Nanobody design against the transcription attenuation protein MtrB

Target, MtrB from Bacillota: MDEYIVVKALENGVNIIGLTSGKDTKFHHTEKLDKGEVFLAQFTDVTTAIKINGAAEIYTKHGKLMSDAR

Starting nanobody, numbered sequentially along the chain: QVQLVESGGGLVQAGGSLRLSCAASGRLSGINILGWFRQAPGKEREFVAAIFRVIGIAYYADSVKGRFTISRDNAKNTVYLQMNSLKPEDTAVYYCAASNVLKLNDFKLENINYWGQGTQVTVSS

This is the structural model for those sequences.
């Protein structure tokens, strides 16, 4: 069962970047959200980390987080 | 293959309540969003409510917000729509829908992978 987060954008142009984290971190895809859009982002064998650029609410099974504003 | 079976529809007076159920069976891996659409006579099928299957975050159309509640029971693979304060304009066939999309804004007619048969809700004045 893969881990996941749900991301709700609080502004236009929030980017969700899937990464393979390691010795040389590789990014491999981007999803762009405009204000109010909601996206389910999953961690997989390839996507081992997720970077969020922009203000968003982040929902996890452990609770709600906020990403950087602006 | 996924099958969706709705139940709980019927005739109710304005101001009343109904609870719809959607039992999902089959291979549910890859299904990310479950939800409800409705279609009134002579109108397009429209979004009502959705819930992410793996994290119980729910979303609603503005016309039902505050009156309808979507919920899930993952042990039974069942999604519910509690409809309160019903109005005549809520009269429609209600369809359960399932999709593999990851973005709520993509939970729309052309992206639905599976539909239920529909259940009639009739709200009399």
């Amino acid at each position: 069962m893969d881990e996941y987060i749900v991301v709700k954008a609080l502004e236009n142009g929030v980017n969700i970047i899937g990464l393979t984290s390691g010795k040389d971190t590789k990014f491999h895809h981007t999803e762009k959200l405009d204000k109010g859009e909601v996206f389910l982002a999953q961690f997989t064998d390839v996507t081992t980390a997720i970077k969020i650029n922009g203000a968003a609410e982040i929902y996890t099974k452990h609770g709600k987080l906020m990403s950087d504003a602006r | 293959q996924v099958q969706l079976v709705e139940s709980g529809g019927g005739l109710v007076q304005a101001g009343g309540s109904l609870r719809l159920s959607c039992a999902a069976s089959g291979r549910l891996s890859g299904i990310n969003i479950l939800g409800w659409f409705r279609q009134a006579p002579g109108k397009e099928r429209e979004f009502v409510a959705a819930i992410f299957r793996v994290i119980g975050i729910a979303y609603y159309a503005d016309s039902v917000k505050g009156r309808f509640t979507i919920s899930r029971d993952n042990a039974k693979n069942t999604v519910y729509l509690q409809m309160n304060s019903l109005k005549p304009e809520d009269t429609a066939v209600y369809y359960c829908a399932a999709s593999n999309v990851l973005k709520l804004n993509d939970f729309k007619l052309e992206n639905i992978n599976y539909w239920g048969q529909g259940t009639q809700v009739t709200v009399s004045s």

Every structure and every change in binding described here is computed, not measured.

1. Which better describes the L102R mutant: a stronger predicted binder than the starting nanobody, or a weaker one? A stronger one, and it becomes the parent, the design that further substitutions build on. With Leu102 in CDR3, the nanobody has no reliable placement on the target. Arg102 lies against the target's Phe39, hydrogen-bonds to Gln42 and pairs backbone to backbone with Leu40. Arginine's long stem and polar tip plausibly suit this mix of aromatic and polar neighbors.

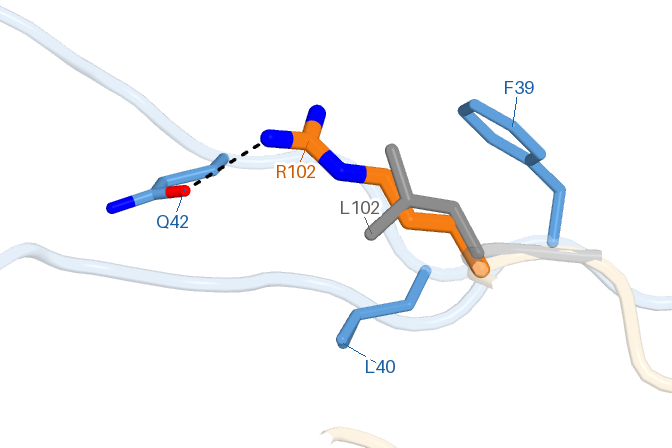
L102R beside the target's Phe39, Leu40 and Gln42, with the old side chain gray, the new one orange and target residues blue. Only one of the repeated predictions is pictured each time, with dashes for its possible hydrogen bonds; the discussion ignores those that don't recur across predictions.

2. Is the V54I mutant predicted to bind the target more strongly? No, it appears to bind far more weakly. Val54 in CDR2 rests on the target's Tyr4 and Leu40, whereas with Ile54 the complex has no dependable arrangement. Isoleucine adds only one carbon, so space here may be tight.

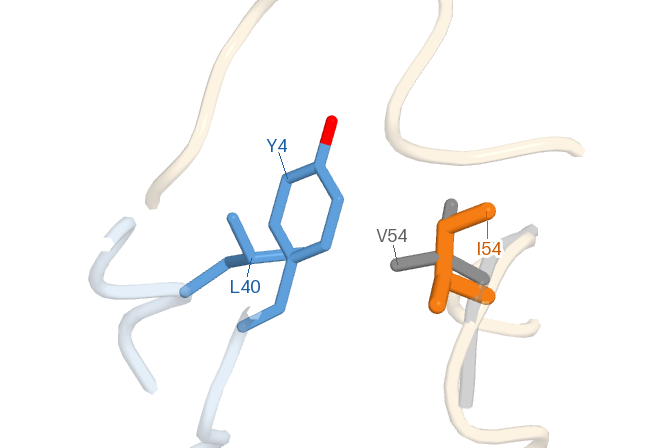
V54I with the target's Tyr4 and Leu40.

3. Does F52A bring about stronger predicted binding than the parent's? No, predicted binding weakens greatly. Phe52 in CDR2 covers a hydrophobic patch formed by the target's Val6, Val38 and Leu40. With Ala52 the nanobody finds no clear position, probably because a methyl group leaves that patch uncovered.

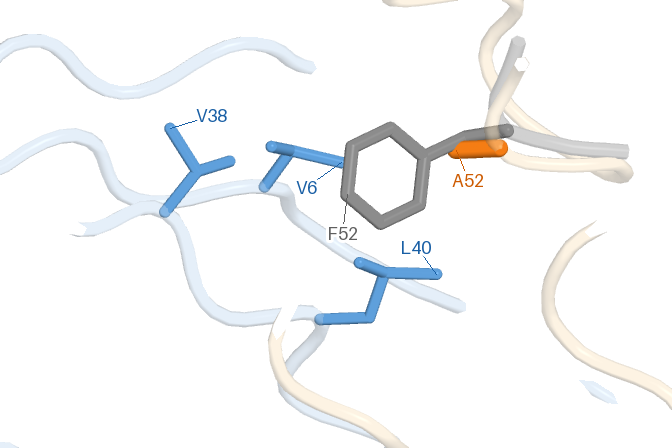
F52A with the target's Val6, Val38 and Leu40.

4. Is L104V modelled as a stronger binder than the parent, or a weaker one? A much weaker one. Leu104 in CDR3 touches the target's Val38 and also hydrogen-bonds to it, backbone to backbone. The valine mutant cannot be placed with confidence. Its shorter side chain, branched close to the backbone, may fit poorly against this strand.

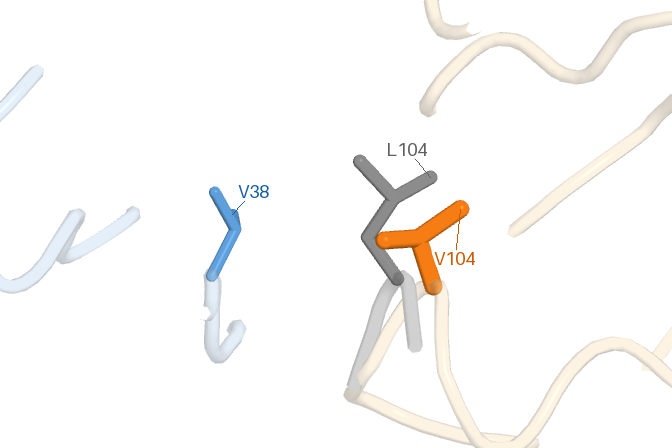
L104V with the target's Val38.

5. Is the Y59F mutant expected to bind more strongly? Yes, it appears to, and it becomes the new parent. The binder's position 59, in CDR2, leans on the target's Val38 with either ring. The gains lie nearby: the binder's Ile55 now reaches the target's Tyr59 and Thr60, and its Ile57 reaches the target's Val6. Removing the hydroxyl may let the loop settle closer.

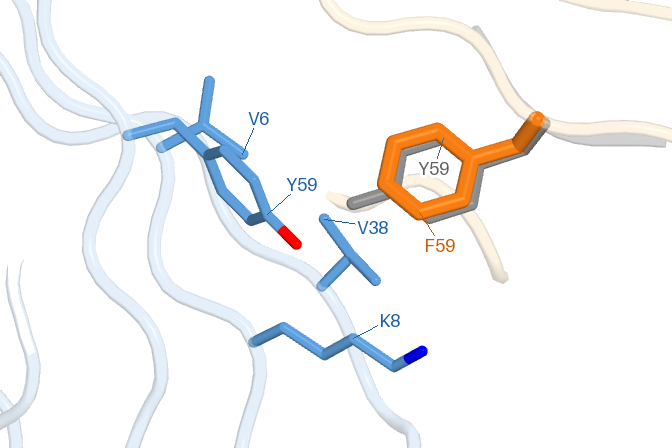
Y59F in the binder, with the target's Val6, Lys8, Val38 and Tyr59.

6. Does I55E strengthen binding in the prediction? No, computed binding falls sharply. Ile55 in CDR2 nestles among the target's Tyr4, Val6, Tyr59 and Thr60, while Glu55 leaves the binding mode unresolved. A charged carboxylate is probably a poor replacement for hydrocarbon in this largely nonpolar site.

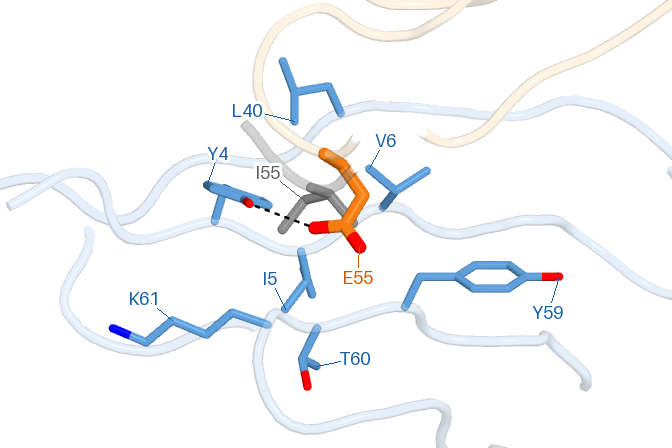
I55E with the target's Tyr4, Val6, Tyr59 and Thr60.

7. Which better describes I57M: a stronger predicted binder than the parent, or a weaker one? A weaker one. Ile57 in CDR2 sits against the target's Val6 and Tyr59, and so does Met57. The contacts do not explain the difference, though flexible methionine may pay more to hold still.

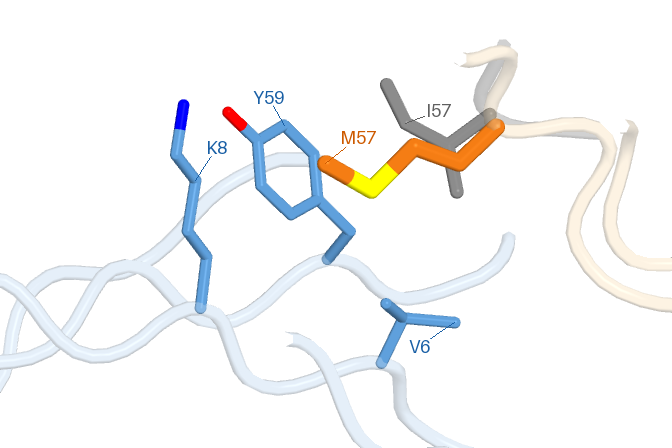
I57M with the target's Val6, Lys8 and Tyr59.

8. Is the V54L mutant predicted to grip the target more tightly? No, it appears to bind more weakly. Leu54 keeps the contact that Val54 makes with the target's Tyr4, but the binder's Ile57 loses touch with the target's Val6. The extra bulk may nudge CDR2 out of place, consistent with the tight space suggested by V54I.

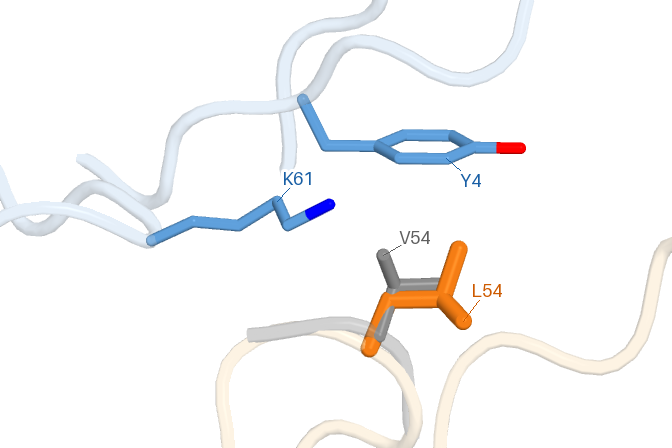
V54L with the target's Tyr4 and Lys61.

9. Does L104V bring stronger predicted binding now that the parent carries Y59F? No, predicted binding again weakens greatly. Leu104 has the same side-chain and backbone contacts with the target's Val38, and valine again yields no trustworthy complex. The improvement in CDR2 does not make up for this change in CDR3.

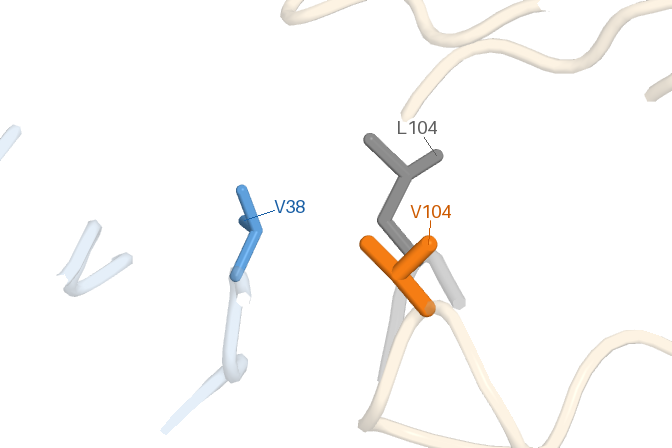
L104V with the target's Val38.

10. Should we expect R102Y to be a stronger binder than the parent, or a weaker one? The prediction is a weaker one. Tyr102 keeps the contact with the target's Phe39 and the backbone bond to Leu40, and adds packing against Leu40, but it lacks arginine's hydrogen bond to Gln42. Elsewhere, the binder's Asn105 gains a bond to the backbone of the target's Val38, while its Ile55 loses the target's Tyr59. Added packing seems not to repay these losses.

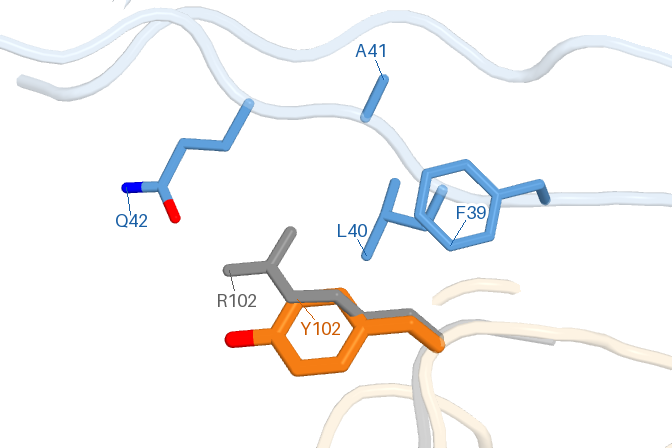
R102Y with the target's Phe39, Leu40, Ala41 and Gln42.

11. Is the I55S mutant computed to bind more strongly? No, it appears far weaker. Where Ile55 spans the target's Tyr4, Val6, Tyr59 and Thr60, Ser55 gives no settled pose. Serine is uncharged, so charge is unlikely to be the whole problem with I55E. Both substitutions give up hydrophobic surface.

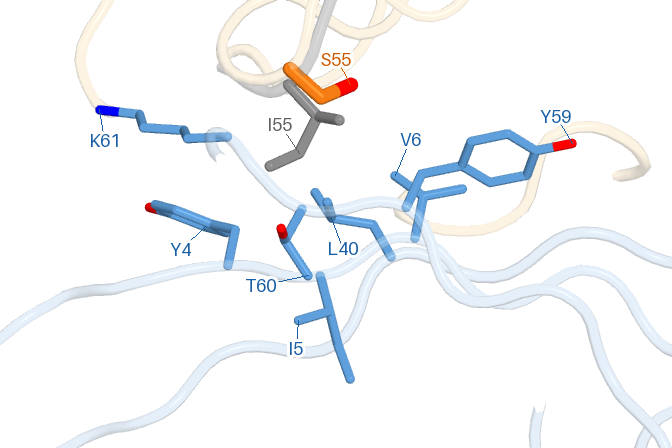
I55S laid onto the parent's pose, with the target's Tyr4, Val6, Tyr59 and Thr60.

12. Does F59L improve on the parent's predicted binding? No, predicted binding weakens. The binder's Phe59 reaches the target's Val38, but Leu59 makes no lasting contact. The rest of the interface shifts: the binder's Ile55 loses Thr60, Arg102 loses its bond to Gln42, and Lys103 trades Phe39 for Leu33. The binder's Phe52 does gain the target's Phe39, and Asn105 bonds to the backbone of Val38. The ring's reach may help hold the nanobody in its better orientation.

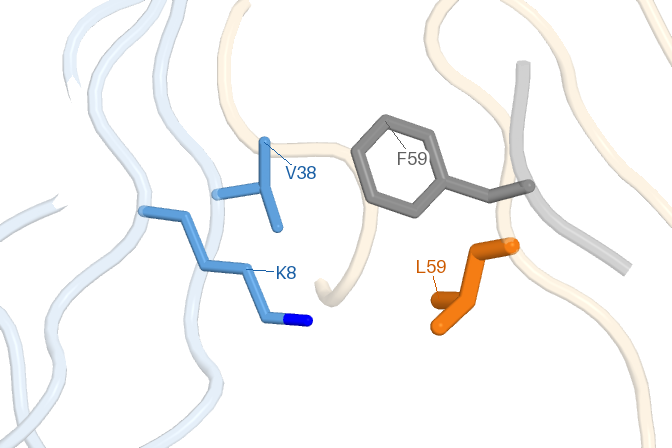
F59L with the target's Lys8 and Val38.

13. Which fits L104F better: a stronger modelled binder than the parent, or a weaker one? A far weaker one. Leu104's close fit and backbone pairing with the target's Val38 give way to an uncertain placement with Phe104. Since both a smaller and a larger hydrophobic residue fare badly, shape probably matters here as well as hydrophobicity.

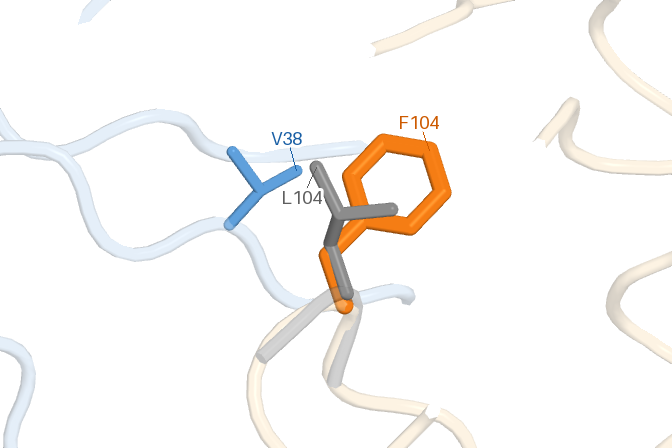
L104F with the target's Val38.

14. Is the I55R mutant predicted to bind more strongly? No, it appears to bind much more weakly. Arg55 supports no convincing complex, whereas Ile55 fits among the target's Tyr4, Val6, Tyr59 and Thr60. Positive charge does no better than negative, which again points to a nonpolar site.

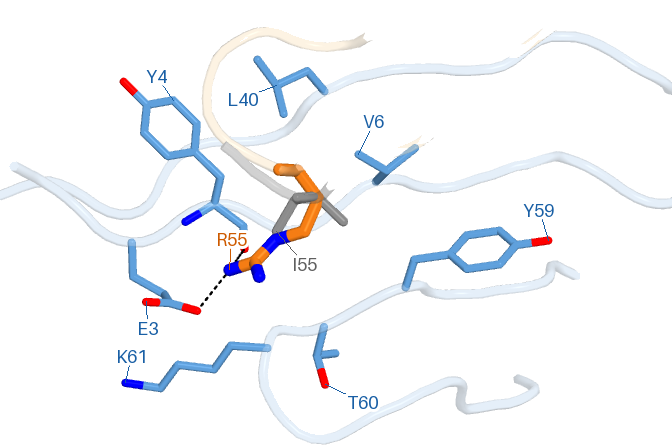
I55R with the target's Glu3, Tyr4, Val6, Tyr59 and Thr60.

15. Does F52I lead to stronger computed binding than the parent's? No, computed binding drops steeply. Ile52 still meets the target's Val6 and Leu40 but misses Val38, which Phe52 covers. New contacts from the binder's Lys103 to the target's Glu31 and Leu33, and from its Asn105 to the backbone of Val38, do not compensate. Together with F52A, this suggests that the patch needs the breadth of a ring.

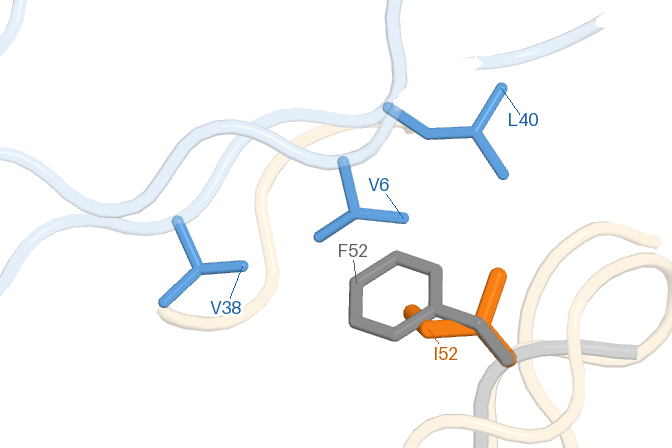
F52I with the target's Val6, Val38 and Leu40.

16. Is I55A a stronger predicted binder than the parent, or a weaker one? Weaker by a wide margin. With Ala55, no reliable pose replaces the one in which Ile55 touches the target's Tyr4, Val6, Tyr59 and Thr60. Alanine is nonpolar but small, so the site seems to need filling as well as freedom from polar groups.

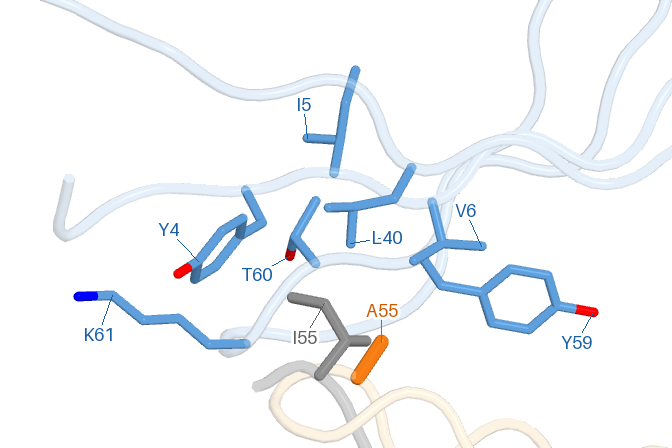
I55A with the target's Tyr4, Val6, Tyr59 and Thr60.

17. Is the I57W mutant expected to bind more strongly? No, it appears far weaker. Ile57 fits against the target's Val6 and Tyr59, but with Trp57 the nanobody's position becomes doubtful. The indole may simply be too large. With I57M also in mind, a compact, branched side chain looks best suited here.

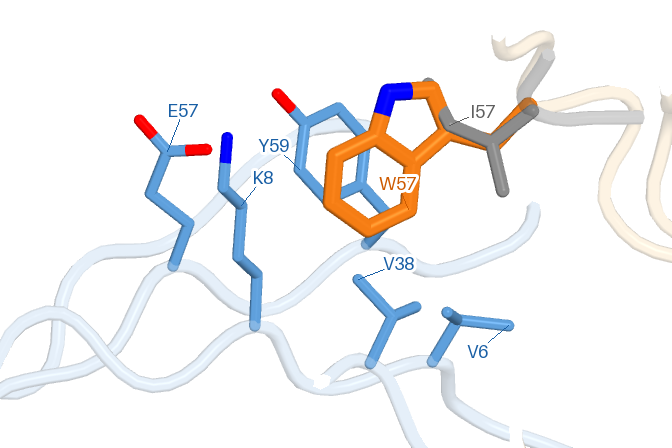
I57W with the target's Val6, Lys8, Val38, Glu57 and Tyr59.

18. Does N105Q bring about stronger predicted binding than the parent's? Yes, much stronger binding is predicted, and the substitution is kept. Asn105 in CDR3 only rests against the target's Glu37. Gln105 keeps that contact and hydrogen-bonds to the backbone of the target's Gly36 and Val38, although the binder's Lys103 loses contact with Phe39. The extra methylene probably carries the amide far enough to engage both backbone sites.

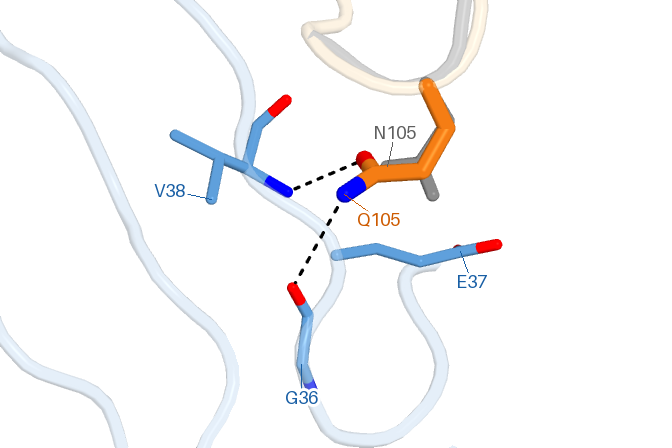
N105Q with the target's Gly36, Glu37 and Val38.

The best design overall is Y59F+L102R+N105Q. It is predicted to bind far better than the starting nanobody, and its modelled interface is well defined.

Final nanobody: QVQLVESGGGLVQAGGSLRLSCAASGRLSGINILGWFRQAPGKEREFVAAIFRVIGIAFYADSVKGRFTISRDNAKNTVYLQMNSLKPEDTAVYYCAASNVRKLQDFKLENINYWGQGTQVTVSS

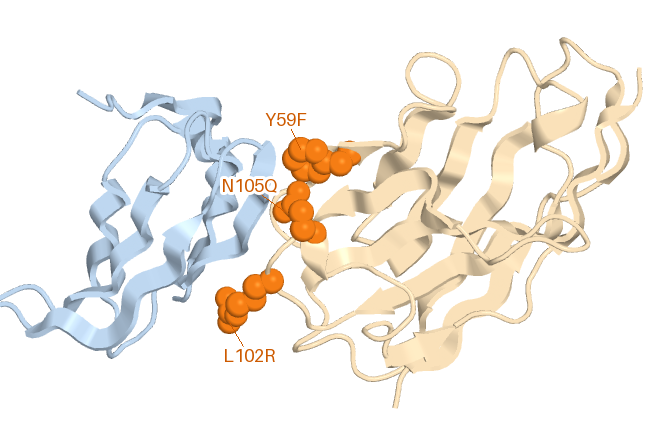
The whole final complex, with the target pale blue, the binder pale orange and the side chains that differ from the start as orange spheres.

So what does this target want from a binder? The predictions favor closely fitted hydrophobic side chains from CDR2 on the target's strands. In the binder, that means a broad Phe52 over Val6, Val38 and Leu40, a small Val54 at Tyr4, and Phe59, without a hydroxyl, at Val38. It also means Ile55 among the target's Tyr4, Val6, Tyr59 and Thr60, with a compact Ile57 beside it.

From CDR3, the predictions favor hydrogen bonds along the target's strand from Gly36 to Gln42. The binder's Arg102 and Leu104 pair with the backbone of Leu40 and Val38, Arg102 also reaches Gln42, and Gln105 bonds to the backbone of Gly36 and Val38. In the final model, the binder's Lys103 forms a salt bridge with the target's Glu37 and its Asn32 in CDR1 touches Leu40, though neither position is tested by substitution.

The predictions disfavor charged or small residues at the binder's position 55, extra bulk at 54, longer or larger side chains at 57, and loss of the ring at 52 or 59. They also argue against leucine or tyrosine at 102, and against valine or phenylalanine at 104. On this surface, even one hydrophobic residue is seldom a safe stand-in for another.